# Mutating a minibinder against dTTP/UTP pyrophosphatase

The target was dTTP/UTP pyrophosphatase from *Pseudoalteromonas atlantica*.

Target sequence: MLILASQSPRRAELLSQIGVPFTTLSADIDETILPGETPEIYVQRLAKQKAQAGWQASVDIAENRLALGADTVVVIHEQVLGKPENFDDARRMLQRLSGQKHQVFTAVTITSGDQCESILVKTDVTFCDLTTSQIEEYWQTGEPRDKAGSYAIQGIGGKFVTHIKGSYSAVVGLPLYETNQLLSRMSLAHEC

Starting binder sequence: GYKNYYKIFRKLRRLVKKIKDPKLAREFRRLLKKMIKAFIAEQTVFDVFEEYPEYFSEELYEKYRRKYKRRFRRTRRELNRFIKKHGLKLR

The predicted pose of the binder on its target:
Amino acid sequence: MLILASQSPRRAELLSQIGVPFTTLSADIDETILPGETPEIYVQRLAKQKAQAGWQASVDIAENRLALGADTVVVIHEQVLGKPENFDDARRMLQRLSGQKHQVFTAVTITSGDQCESILVKTDVTFCDLTTSQIEEYWQTGEPRDKAGSYAIQGIGGKFVTHIKGSYSAVVGLPLYETNQLLSRMSLAHEC
Amino acid sequence: GYKNYYKIFRKLRRLVKKIKDPKLAREFRRLLKKMIKAFIAEQTVFDVFEEYPEYFSEELYEKYRRKYKRRFRRTRRELNRFIKKHGLKLR
């Protein structure tokens, strides 16, 4: 049995595209960045925490189970951009992303409780130049309010993206190829 | 290690199913979730500092280790007090 430890509708949709059955559970974890954590360490830690929390929460659903946790961060100049607190925060984030390349890191962890495997996918994303007016209009759509880096590549914010190098599905929230490979490896280990 | 606490958490989850009073069962589940969240947070801090020692000073490691260990101990004491207050059997 596969447990998706996420409330993200995008991750549920992406996981369903792989064609495996799963049950969704929320994972309540402390997402505070630790001092000295790099973005790579941070996103992998959160994915691991979510997978472990989901595995613990699902014991009554099935004894033989795998739990999948994932986390996605937007990184520019070695700094993580989270979800905006308000318009001013979103404006500052989008101004930093404007006309520049940034990275999106998505980490995925699958755990059987005893065994735990993780992957990290980094994708380069390049933005066009953004005017103040474009940023204000984008905020008014409501789309950036709950998105890391204040944008969604699969939504209205996709029109700002001039180029990507890496995995589109990872930028959305779950790298399909890498997740499928990880599921295959963990399924064999779990059955054995 | 992790395996010992996973066994303890499993036993506690089975105990909550035996609580007949729905209000007590709901509160027990809340306290158990709080304790598991704190345990995972503590273990993850330990894992990060062990896996990436070059990025963290030992002073910073000890500060965060003590903080999260104290947080976990507090949640464990809270659950234990609840168990004693309501005469619940752990085994």

All structures and binding outcomes described here were computed, and none was measured.

## Step 1: I40Y

Ile40, in the binder's second helix, lay against the target's Gln49, Gln52 and Ala53. Assuming a tyrosine there, the complex was predicted to be less stable. The mutant could not be placed reliably on the target, so I can only infer that the ring was too bulky for this spot. Ile40 stayed.

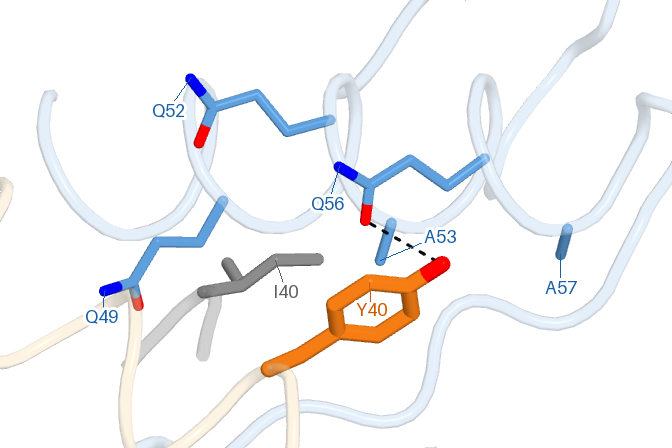
I40Y beside target Gln49, Gln52, Ala53 and Gln56, with the old side chain gray, the new one orange and target residues blue. These views use one predicted model apiece and draw its polar contacts as dashes; the text follows the consensus of the predictions, so the two can differ.

## Step 2: Y64D

Tyr64, in the binder's third helix, rested on the target's loop residues Leu34 and Pro35. Should it become aspartate, the prediction ran, recognition would deteriorate. No trustworthy bound arrangement emerged, and the mutation was dropped. Either losing the ring or putting a charge beside two nonpolar residues could have been responsible.

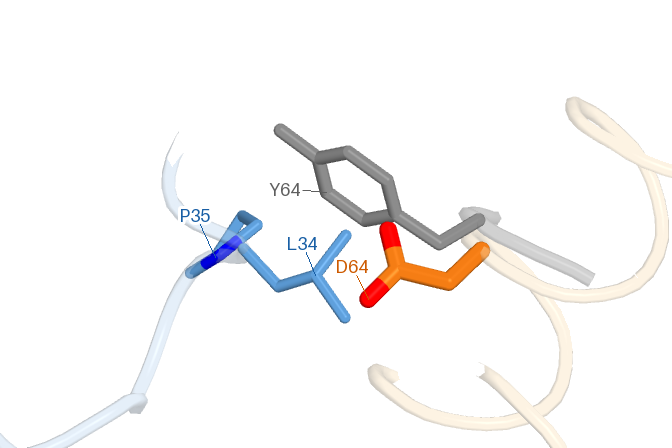
Y64D with target Leu34 and Pro35.

## Step 3: V48T

Val48, in the binder's second helix, touched target Arg45. Threonine here amounted to a large upgrade to predicted binding, and V48T entered the parent sequence, the best design so far.

Thr48 still touched Arg45, and its hydroxyl, on a side chain shaped like valine, may have suited that charged neighbor better. The visible gains were elsewhere: binder Tyr2 met target Gln52 and made a backbone hydrogen bond to Gln56, while binder Lys3 settled against target Trp55. Binder Tyr6 and Thr44 lost contact with target Gln56 and Arg45, respectively. The local contacts did not explain this rearrangement.

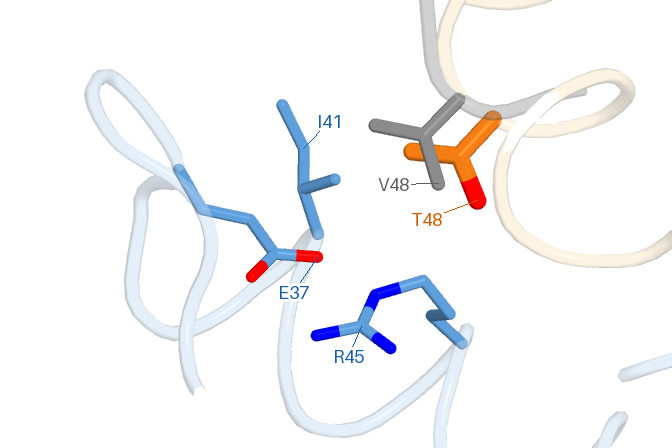
V48T with target Glu37, Ile41 and Arg45.

## Step 4: D47Q

Asp47, in the binder's second helix, formed a salt bridge with target Lys48. The computed verdict on glutamine was probably a worse binder. Gln47 only grazed target Lys48 and Gln52, and the new N-terminal contacts of binder Tyr2 and Lys3 disappeared. A neutral amide presumably could not replace the charge pair, and Asp47 was kept.

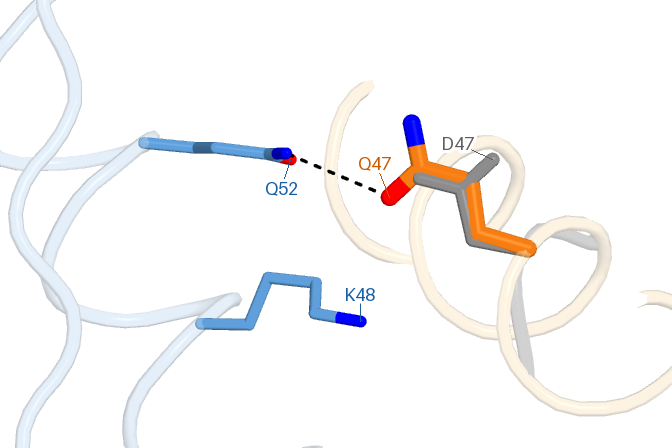
D47Q with target Lys48 and Gln52.

## Step 5: Y64S

Binder Tyr64, still against target Leu34 and Pro35, was now changed to serine. With that mutation, the modelled complex was about as stable as before, and the parent sequence stood. Ser64 had no lasting target contact, while binder Phe56 left target Gly36 and binder Tyr68 lost its hydrogen bond to target Asp30. The ring thus looked dispensable, which suggests that aspartate's charge was the trouble in step 2, although that step preceded V48T.

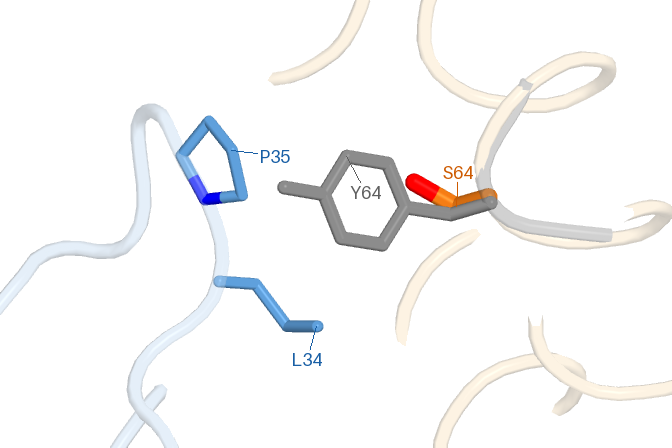
Y64S with target Leu34 and Pro35.

## Step 6: I40L

In the parent sequence, Ile40 sat among target Gln49, Gln52, Ala53 and Gln56. Were leucine to replace it, recognition was predicted to deteriorate sharply. Leu40 kept only Gln52 and Ala53, and the binder's N-terminal contacts from step 3 were lost. Since both tyrosine and an isomer fell short, the site probably favored isoleucine's compact, beta-branched shape. Ile40 was retained.

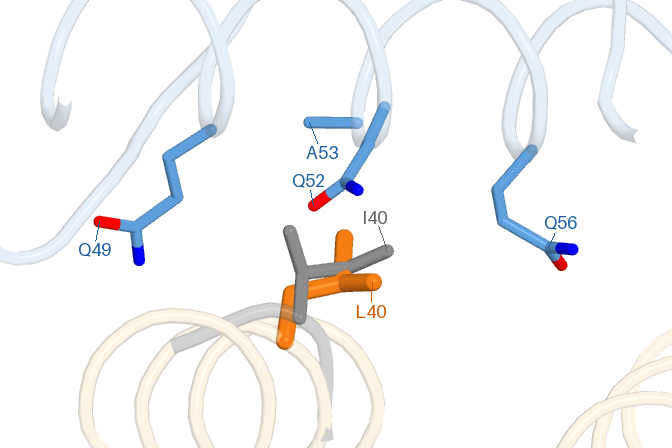
I40L with target Gln49, Gln52, Ala53 and Gln56.

## Step 7: F9Y

Phe9, in the binder's first helix, leaned on target Gln56. Tyrosine was a downgrade to predicted binding and was not kept. Tyr9 reached target Val59 as well as Gln56, while binder Arg13 exchanged its hydrogen bond to the Gln56 backbone for a salt bridge with target Asp60. That may have been a poor trade.

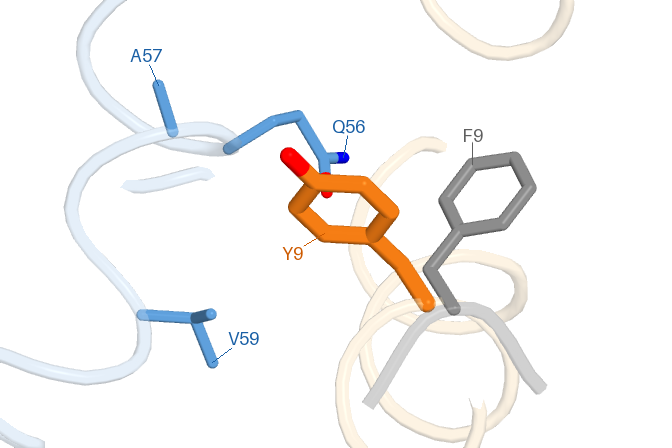
F9Y with target Gln56, Ala57 and Val59.

## Step 8: Y52S

Tyr52, in the loop after the binder's second helix, touched target Ile41 and hydrogen-bonded to Gln44. The serine mutant was computed to be a probably weaker binder, so Tyr52 remained. Ser52 still met Ile41 but made no bond to Gln44, most likely because its hydroxyl could not reach as far.

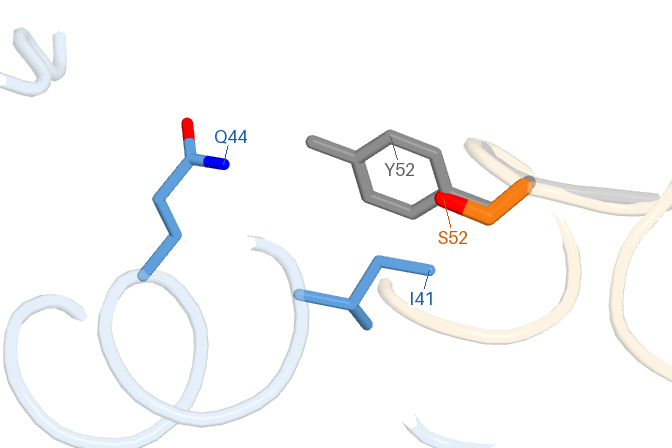
Y52S with target Ile41 and Gln44.

## Step 9: F9L

Binder Phe9, the neighbor of target Gln56, was next changed to leucine. Given that mutation, the complex was expected to be less stable. Leu9 hardly reached Gln56. Binder Tyr5 and Tyr6 engaged that glutamine, and the N-terminal contacts from step 3 were lost. Taken with F9Y, this suggested a preference for an aromatic ring without a hydroxyl, and Phe9 stayed.

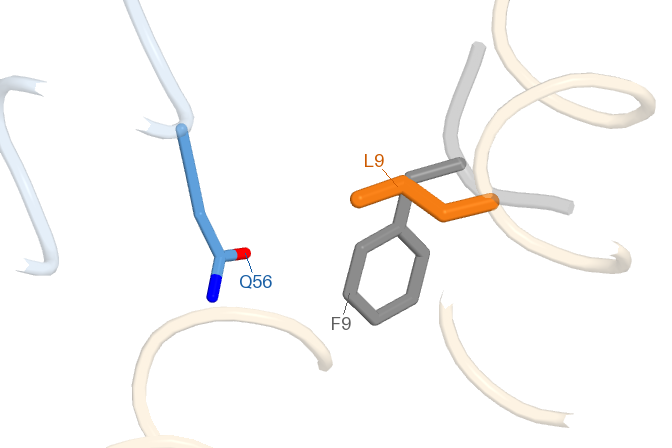
F9L with target Gln56.

## Step 10: L60T

Leu60, in the binder's third helix, lay against target Pro35. With threonine in its place, recognition was predicted to improve, and L60T joined V48T in the parent sequence. Thr60 kept the proline contact, while binder Phe56 shifted from target Gly36 to Leu34. The smaller side chain may have let that ring find a more substantial hydrophobic partner.

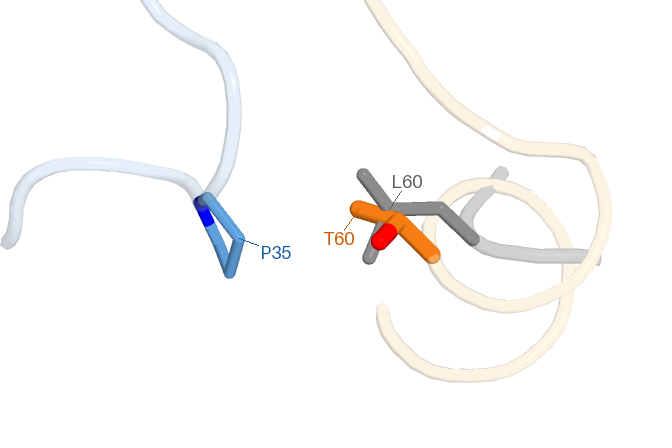
L60T with target Pro35.

## Step 11: K3R

Lys3, in the binder's N-terminal loop, touched target Trp55, Gly113 and Asp114, forming a salt bridge with the last. Arginine came out as a neutral mutation for predicted binding and was not adopted. Arg3 kept Trp55 and the salt bridge, lost Gly113 and hydrogen-bonded to the backbone of target Ser112. Binder Tyr6 also gained a hydrogen bond to target Glu63. Apparently either long, positive side chain could serve.

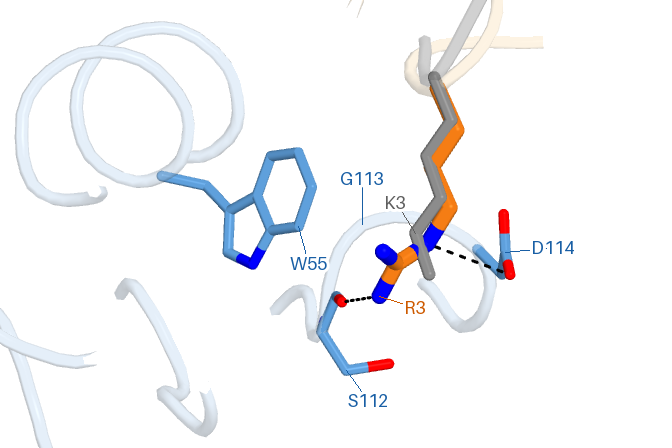
K3R with target Trp55, Ser112, Gly113 and Asp114.

## Step 12: R13F

Arg13, in the binder's first helix, hydrogen-bonded to the backbone of target Gln56 and touched Val59. The prediction marked phenylalanine as probably a neutral change, leaving Arg13 in place. Phe13 lay across target Ala57, Val59 and Asp60, and this broader contact perhaps offset the missing hydrogen bond.

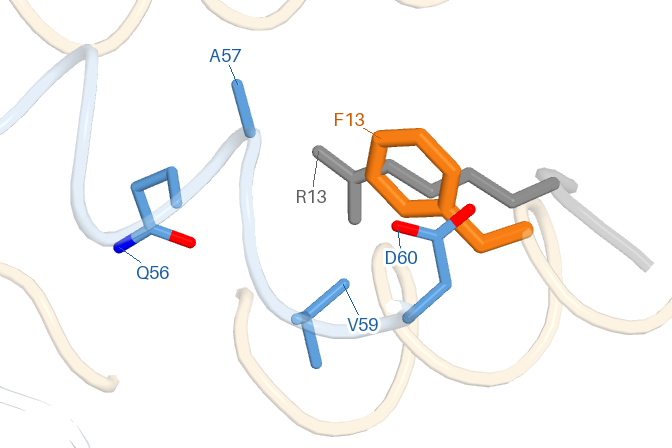
R13F with target Gln56, Ala57, Val59 and Asp60.

## Step 13: Y6E

Tyr6, also in the binder's first helix, rested against target Trp55 and Val59. Assuming a glutamate there, the complex was predicted to be about as stable, and the parent sequence was unchanged. Glu6 kept both contacts, plausibly through its methylene groups, so the ring seemed unnecessary. Binder Arg10 came close to the like-charged target Arg65 with no evident net cost.

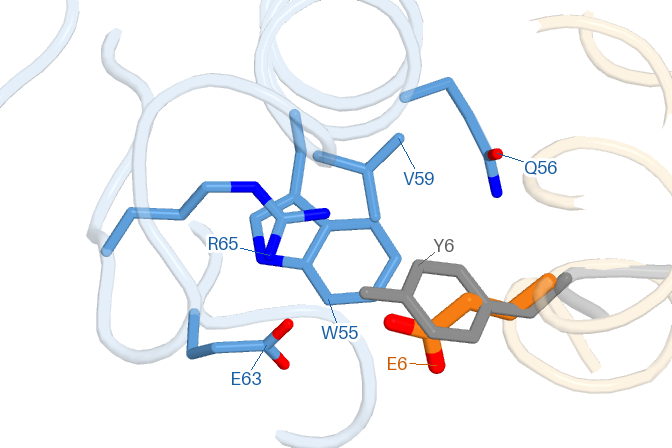
Y6E with target Trp55, Val59, Glu63 and Arg65.

## Step 14: K17R

Lys17, further along the binder's first helix, made a salt bridge with target Asp60. Were it to become arginine, recognition was expected to continue essentially unaltered. Arg17 made the same bridge, suggesting that either positive group was enough. Lys17 was retained.

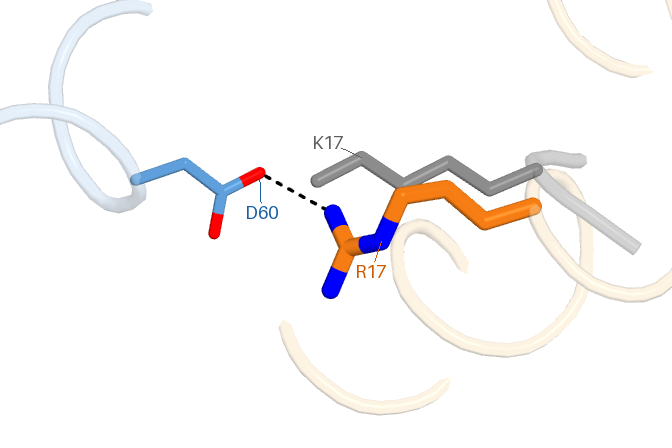
K17R with target Asp60.

## Step 15: Y68N

Tyr68, in the binder's third helix, hydrogen-bonded to target Asp30. Asparagine represented a downgrade to modelled binding and was discarded. Asn68, probably too short to span the gap, made no persistent target contact, and the N-terminal contacts from step 3 vanished despite gains elsewhere. Y64S had lost the same Asp30 bond with little effect, so the wider rearrangement may have mattered more than the bond itself.

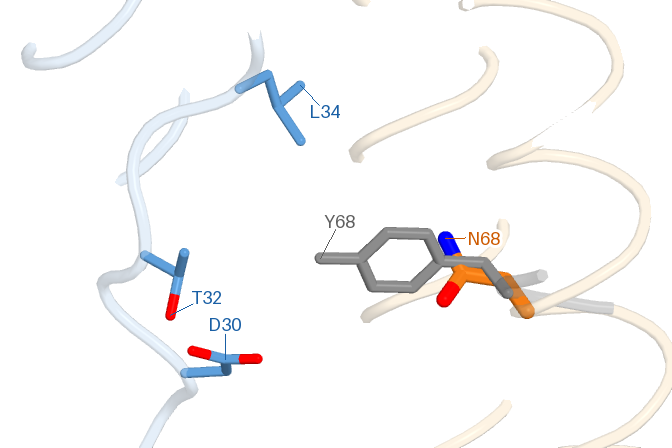
Y68N with target Asp30, Thr32 and Leu34.

## The final design: V48T/L60T

The best design carried V48T/L60T. It was predicted to bind far better than the start, and its interface was modelled with confidence.

Final binder sequence: GYKNYYKIFRKLRRLVKKIKDPKLAREFRRLLKKMIKAFIAEQTVFDTFEEYPEYFSEETYEKYRRKYKRRFRRTRRELNRFIKKHGLKLR

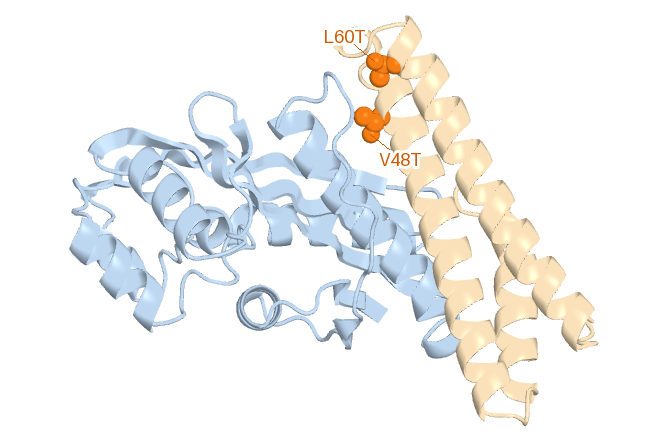
The whole final complex, with the target pale blue, the binder pale orange and the V48T/L60T side chains as orange spheres.

## What this target wants from a binder

Along the target's helix, the predictions favored isoleucine at binder position 40 against Gln49, Gln52, Ala53 and Gln56, and phenylalanine at 9 against Gln56. They also favored aspartate at 47 opposite Lys48, threonine at 48 beside Arg45, and tyrosine at 52 reaching Gln44. At the target loop from Asp30 to Pro35, they preferred threonine at binder position 60 and tyrosine at 68.

There was more freedom elsewhere on the binder. Lysine or arginine served at 3 and 17, facing target Asp114 and Asp60, while glutamate at 6, phenylalanine at 13 and serine at 64 were each tolerated.

The predictions argued against reshaping binder Ile40 or Phe9, neutralizing Asp47, shortening Tyr52 or Tyr68, and putting aspartate at 64. They also favored keeping binder Tyr2 and Lys3 against target Gln52, Trp55 and Gln56. Those contacts arrived with the largest predicted gain and disappeared in several weaker designs, even when the mutation lay in another part of the binder.